Side-chain swaps in a nanobody against an NlpC/P60 protein

The target is an NlpC/P60 domain-containing protein from Aminobacterium sp.

Target sequence: MKIPKPNREEIVQRALSLVGAPSSFPRSEKSRDCMDLALFAYDYQMKRPDNNENPFLARSSMVKEFLRESRWKLVEAPLPGDALFFLVSTGWHFGIYVGNDRFVHAGNGAFTTSLLSRWRRYLRGCYSWR

Starting nanobody, numbered sequentially along the chain: QVQLQESGGGLVQAGGSLRLSCVASGRSISNLPMVWFRQAPGKERKFVAAIYGGVTNYAESVKGRFTISRDNAKNTVHLQMNSLKPEDTAVYYCHSYDFDLSPGYWGKGTQVTVSS

Predicted structure:
């Protein structure tokens, strides 16, 4: 039986369901990172690299591999459920837009919401899952 | 490999209550997101509730009526459904997501039917 991919409402609800839970980088069994958020929210399957490699390079590789998926469409402004890709000092960072200028991402110690307007200088692309 | 089995569905009159259970085997679910979805015939599935890391979240349509909880000793997640309405009629699916394995896991579902 094929399981349908999440629609926008489901993606938003999956992302919001993690808000308040522990996050960290590098990730651990009890504390997950921005790619864990991405994979969970889109119900997407991707193998994570072994933990013995450079975790910043491993995350960057995963972000690039995730973006190669042909269903992504680059968009000018995000709608709820769209992916936000940022470039910060530690490399690529990922968030999920949930509307009203807010996005969910792995923050300091926990998954949290932030204002996209305050993060625009880091923003490199918005992508819709089609 | 995780296997999920839902139970506790059935026929109930509007205003009534049901308690759904989802028993997991093959792996501990204590550190996994656990989600209830529901799907009415001919409709897309809808998020109902989730529990992860001690945090719970609910769809707006069920807030105040449904409560998700976890019993780690029994490797089980529950959905307490109170004040049921005919629009709650659906097959309810338990879903777990394992951040370290490829696919998320889905139960086979349990039917909930609310008569007016």

All structures and outcomes here come from computed predictions of the interface, and no affinity has been measured.

Variant 1. The swap D100R is in the binder's CDR3 loop, where D100 forms salt bridges with target R27 and R32. Predicted affinity falls sharply, and the starting design remains the running best. The variant has no reliable binding pose from which to read new contacts. Charge is the likely cause: the swap removes the partner of two positive side chains and puts another positive group beside them.

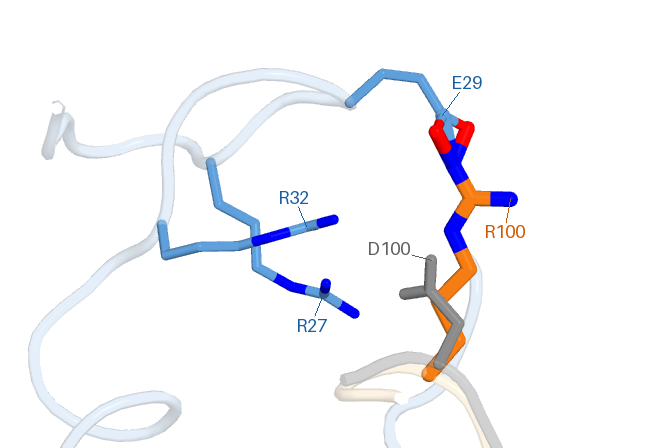
D100R near target R27, E29 and R32, with the old side chain in gray, the new one in orange and the target's residues in blue. Dashes in these pictures mark polar contacts in a single prediction; the text counts only contacts that most of the models share.

Variant 2. D100E replaces the same aspartate, the partner of target R27 and R32, with an acid one methylene longer. This swap is predicted to stabilize the complex and enters the running best. E100 keeps both salt bridges, and binder Y97 now also rests against target D43. The extra reach and flexibility may let the carboxylate meet the arginines with less strain on the loop.

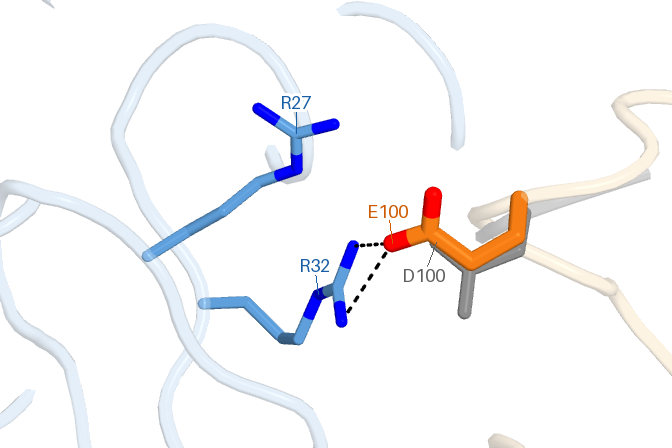
D100E with target R27 and R32.

Variant 3. Binder H95, at the base of CDR3, lies against target R14 and hydrogen-bonds to it. With H95F, predicted affinity drops steeply, so the histidine stays. The model cannot place this variant on the target with confidence. Phenylalanine supplies a ring, but it is larger and has no nitrogen to accept a hydrogen bond, so it plausibly crowds the arginine while depriving it of a polar partner.

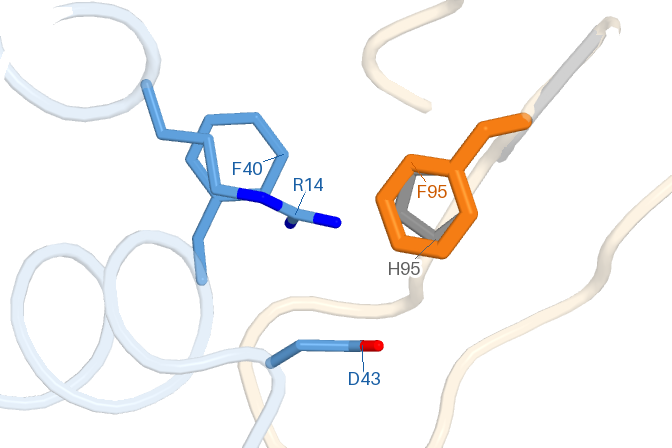
H95F overlaid on the earlier design's pose, with target R14, F40 and D43.

Variant 4. P33L alters a CDR1 proline that sits against target F40. Predicted affinity is essentially unchanged, and the swap is not kept. L33 also contacts F40, while its neighbors trade interactions. Binder Y52 gains a hydrogen bond to target R32 and gives up target L18, which binder F99 now touches. Binder Y97 gains a hydrogen bond to the F40 backbone but leaves target D43, and binder H95 loses its hydrogen bond to target R14. These changes may roughly cancel, with either nonpolar residue able to cover F40.

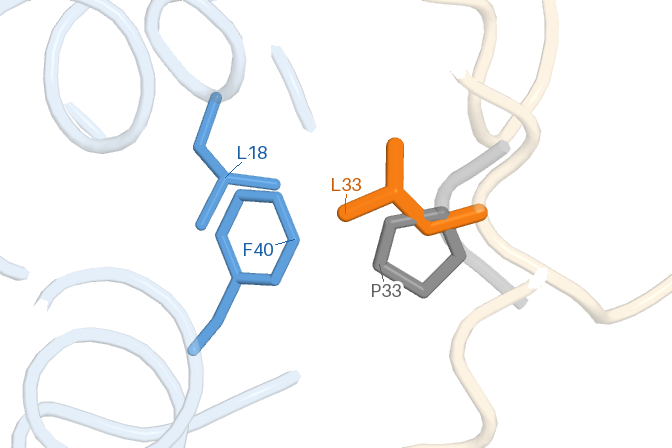
P33L with target L18 and F40.

Variant 5. Y97L changes a CDR3 tyrosine that lies against target L39, F40 and D43 and hydrogen-bonds to the backbone of target L39 and Y44. The swap is predicted to destabilize the complex greatly, and Y97 is retained. No dependable pose emerges. Leucine is hydrophobic but shorter, with neither a flat ring nor a hydroxyl, so it probably cannot fill this site as tyrosine does.

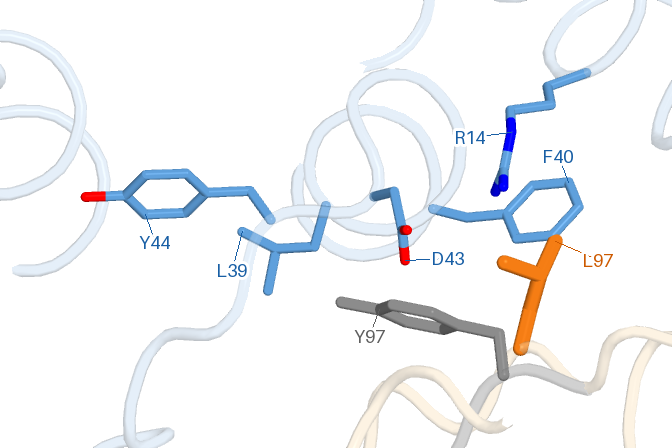
Y97L superimposed on the earlier design's pose, with target L39, F40, D43 and Y44.

Variant 6. G53L and G54A are made together in CDR2. Binder G53 only grazes target P22, and G54 has no consistent contact. Predicted affinity rises substantially, and both swaps join E100 in the running best. L53 just brushes target P22 and K30, while A54 still has no lasting partner. Nearby, binder V55 gains contact with target A21, and binder N57 trades a hydrogen bond to the backbone of target S17 for bonds to the side chain and backbone of target Q13. Replacing glycines may stiffen or reseat the loop, but this variant cannot divide the credit between the swaps.

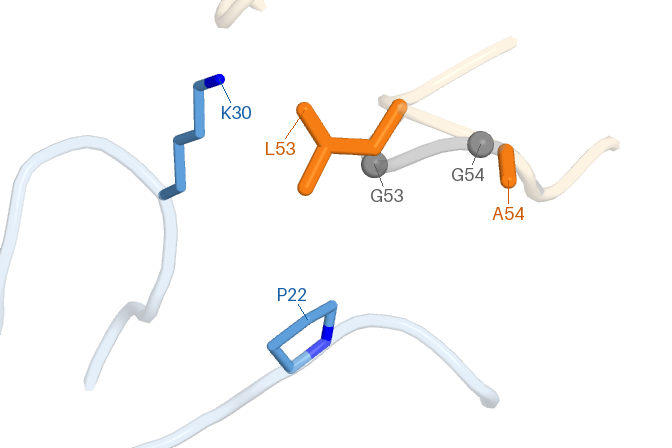
G53L and G54A with target P22 and K30.

Variant 7. Here L53F is combined with E100R. Binder L53 lightly touches target P22 and K30, and E100 pairs with target R27 and R32. The pair is predicted to destabilize the complex severely, and neither swap is carried forward. No pose can be assigned with confidence. Given variant 1, repulsion at position 100 could be explanation enough, which leaves the effect of F53 unknown.

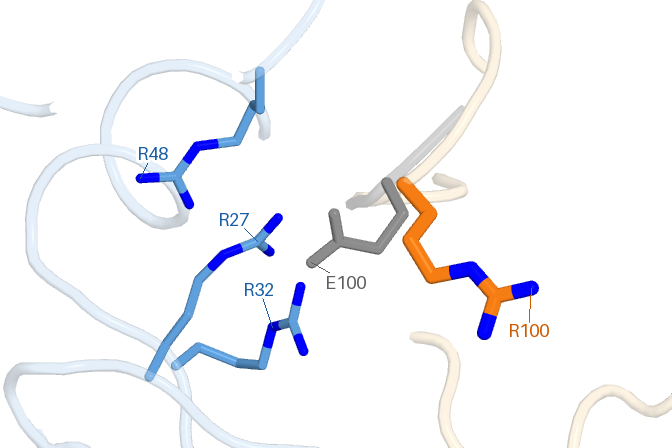
E100R with target R27, R32 and R48.

Variant 8. Y97F removes a hydroxyl, and E100D shortens an acid. Beforehand, binder Y97 contacts target L39, F40 and D43 and hydrogen-bonds to the L39 and Y44 backbone, while binder E100 bridges to target R27 and R32. Predicted affinity falls a long way, so the running best stands. F97 keeps the packing without the hydrogen bonds, and D100 keeps both salt bridges. Binder N57 also loses its hold on target Q13 and L16. The missing hydroxyl is a reasonable suspect, but aspartate was already less favored in variant 2, and the two effects cannot be separated.

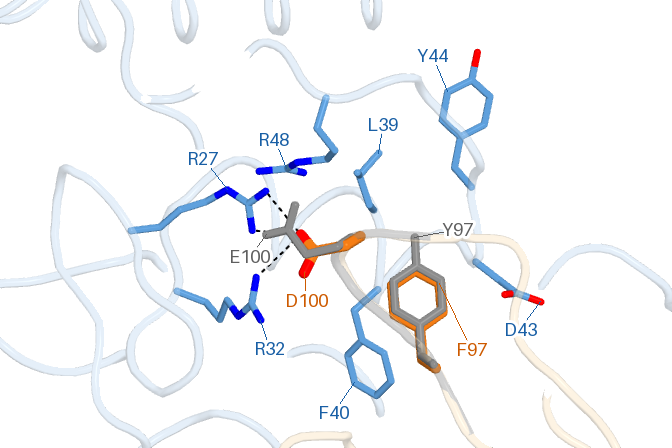
Y97F and E100D with target R27, R32, L39, F40, D43 and Y44.

Variant 9. L53A trims the CDR2 leucine that skims target P22 and K30, leaving binder A54 in place. A large fall in predicted affinity follows, and leucine is kept. A53 only grazes P22, and binder N57 loses contact with target L16. In this background, then, the leucine matters more than its light contacts suggest. Its bulk may help position CDR2, although whether A54 also contributes remains open.

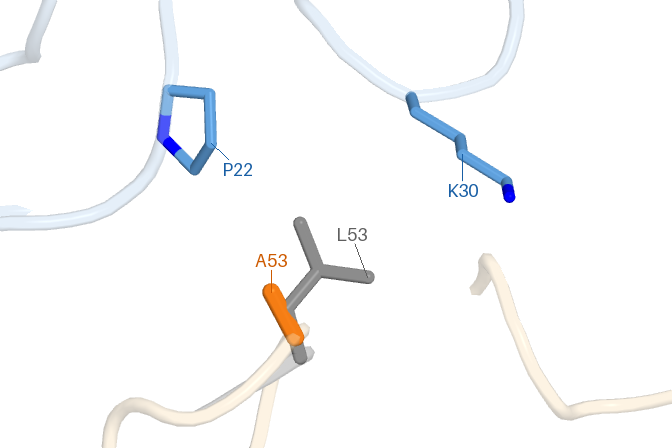
L53A with target P22 and K30.

Variant 10. Binder G104 in CDR3 makes only glancing contact with target D43 and Q45. G104D is predicted to destabilize the complex strongly and is set aside. D104 hydrogen-bonds to Q45 but brings its negative charge close to that of D43. Elsewhere, binder N31 loses its contacts with target E29 and K30, while binder L53 settles onto target P22. Repulsion between the carboxylates probably outweighs the new hydrogen bond.

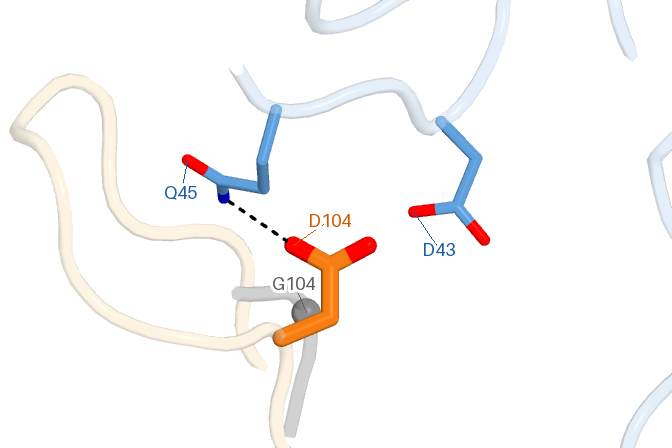
G104D with target D43 and Q45.

Variant 11. G104N puts an amide in place of the same glycine, at the edge of target D43 and Q45. Predicted affinity holds about level, and the running best keeps G104. N104 hydrogen-bonds to D43. Asparagine is nearly the size of aspartate but is neutral and can donate a hydrogen bond, so the comparison points to charge as the trouble in variant 10. It also shows that an added hydrogen bond need not bring a predicted gain.

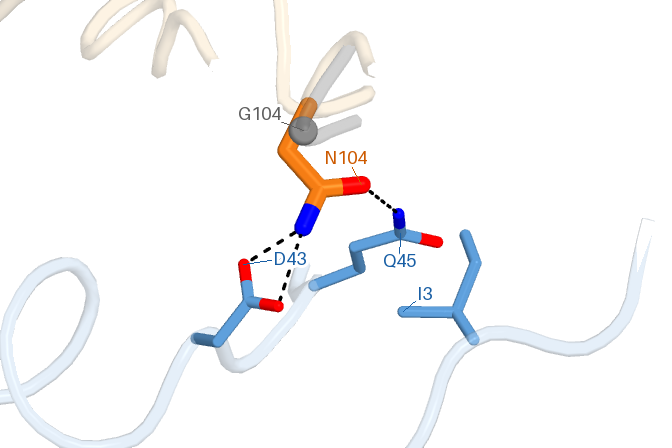
G104N with target I3, D43 and Q45.

Variant 12. Y58N changes a tyrosine at the end of CDR2 that has only marginal contact with target Q13. Predicted affinity falls markedly, and Y58 stays. N58 makes no persistent contact, and binder L53 moves against target P22. These small changes do not explain the result. The tyrosine may support the nanobody's own structure next to its N57.

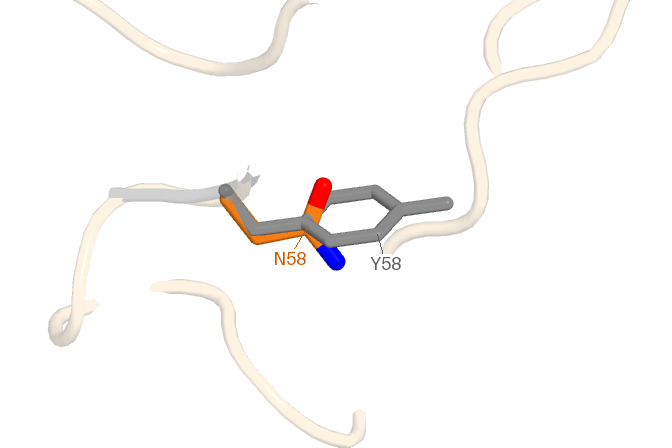
Y58N, with no target residue close enough to be drawn.

Variant 13. Binder P103 in CDR3 is only just in touch with target Q45. With P103E, predicted affinity rises, and this variant becomes the running best. E103 lies more fully against Q45 but forms no salt bridge. The backbone of binder F99 gains a hydrogen bond to target R27, while binder Y97 loses its bond to the target L39 backbone and binder S102 loses its packing against Q45. The longer side chain may fit Q45 better, or removing the rigid proline may let CDR3 adjust.

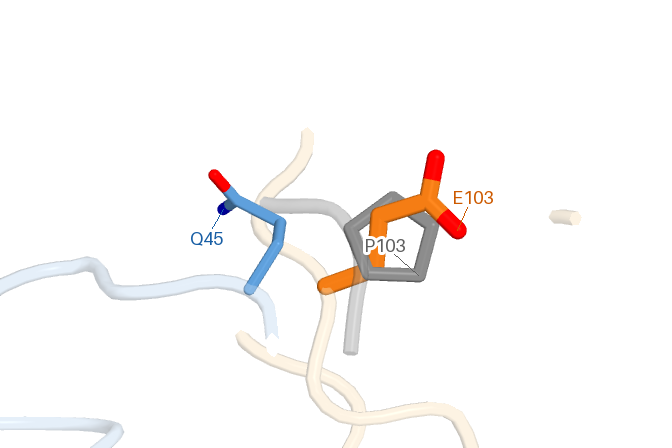
P103E with target Q45.

Variant 14. Y97R replaces the tyrosine that contacts target L39, F40 and D43 and now hydrogen-bonds to the backbone of target Y44. The swap is predicted to destabilize the complex considerably and is dropped. Yet R97 keeps those contacts, hydrogen-bonds to the L39 backbone too, and forms a salt bridge with D43. Binder F37 also gains contact with target R14. The contacts alone do not account for the outcome. Ordering a flexible, charged chain and stripping its water may cost more than seating a phenol ring. With variants 5 and 8, this suggests that the site prefers a ring and hydroxyl together.

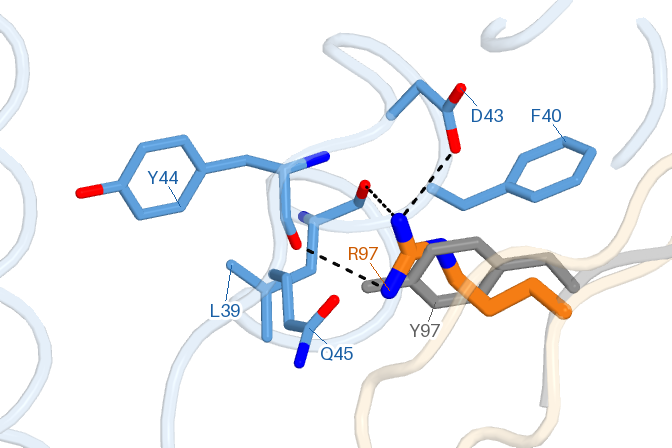
Y97R with target L39, F40, D43, Y44 and Q45.

Variant 15. S102Y enlarges a CDR3 serine that loosely borders target L39, Y44, Q45, M46 and R48. Predicted affinity hardly moves, so the running best keeps serine. Y102 contacts target L39, M46, R48 and M62, hydrogen-bonds to target R27, and makes a backbone-to-backbone hydrogen bond with M46. Meanwhile, binder E100 shifts a salt bridge from R27 to R48, and binder F99 loses its backbone bond to R27. The tyrosine seems to gain its interactions partly at its neighbors' expense.

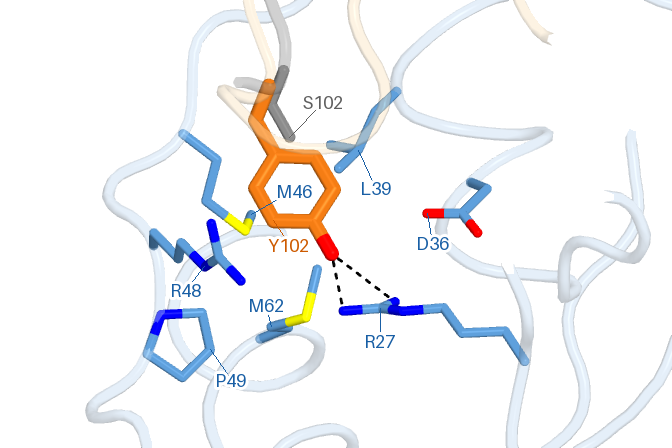
S102Y with target R27, L39, M46, R48 and M62.

Variant 16. Binder F99 in CDR3 rests against target R32, D36 and F40, and its backbone hydrogen-bonds to target R27. F99T brings a steep fall in predicted affinity and is not adopted. T99 keeps the R27 bond and the R32 contact, adding a hydrogen bond to R32 and one from its backbone to target R48, but it no longer reaches D36 or F40. Binder F37 gains contact with target R14. The new polar bonds probably cannot replace the surface that the ring buries.

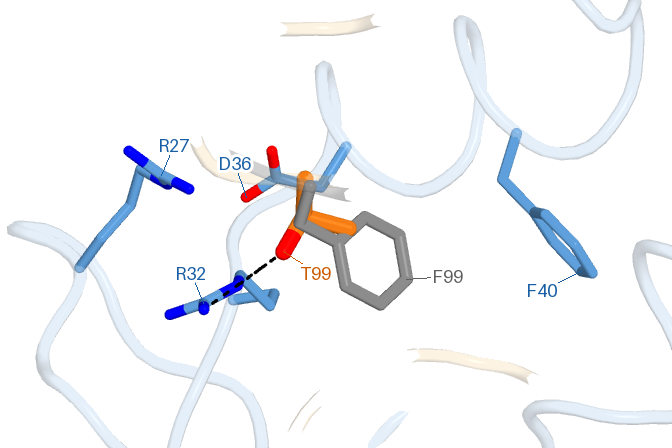
F99T with target R27, R32, D36 and F40.

Variant 17. S102T adds a methyl group to the serine lying loosely beside target L39, Y44, Q45, M46 and R48. The complex is predicted to be about as stable as before, and the running best is unchanged. T102 contacts L39 and R48 and hydrogen-bonds to the M46 backbone, while binder F99 loses its backbone bond to target R27. As with tyrosine, gains and losses appear to balance.

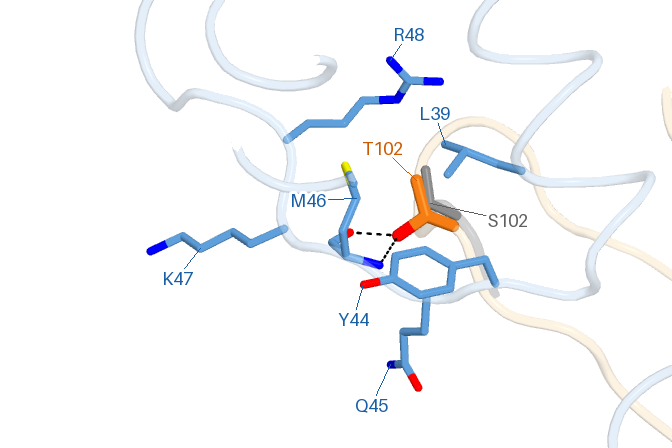
S102T with target L39, Y44, Q45, M46 and R48.

The best design overall is variant 13, which carries G53L, G54A, D100E and P103E. Its interface is modelled with confidence, and its predicted affinity is far above that of the starting design.

Final sequence: QVQLQESGGGLVQAGGSLRLSCVASGRSISNLPMVWFRQAPGKERKFVAAIYLAVTNYAESVKGRFTISRDNAKNTVHLQMNSLKPEDTAVYYCHSYDFELSEGYWGKGTQVTVSS

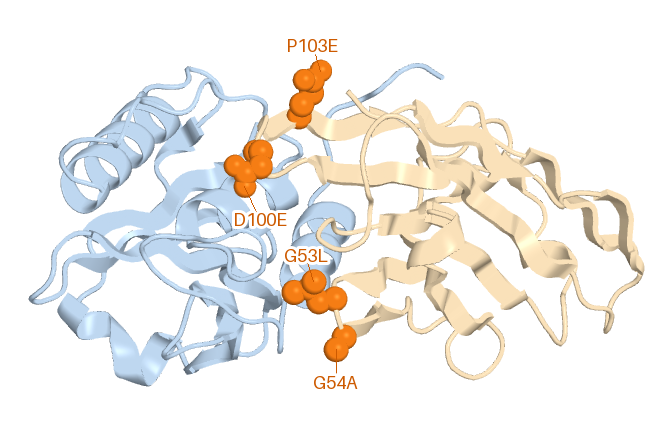
The whole final complex, with the target in pale blue, the binder in pale orange and the side chains that differ from the start as orange spheres.

In CDR3, the predictions favor an acid at binder position 100, preferably glutamate, facing target R27 and R32. They favor tyrosine at 97, covering target L39, F40 and D43 while bonding to the Y44 backbone, and a phenylalanine ring at 99 against target R32, D36 and F40. Histidine at 95 suits target R14, and glutamate is preferred to proline at 103, beside target Q45.

In CDR2, they favor the L53 and A54 pair and keeping Y58, despite their scant direct contact. Binder N57 and framework residues E44 and R45 hydrogen-bond or form a salt bridge with the target in the model, but no swap tests them. Binder positions 33 and 102 tolerate the alternatives tried, as does 104 with a neutral amide.

The predictions argue against a positive charge at binder position 100, a negative charge at 104 beside target D43, phenylalanine in place of H95, and shrinking L53. Above all, they favor keeping the aromatic rings at 97 and 99, even when a replacement offers extra hydrogen bonds or a salt bridge.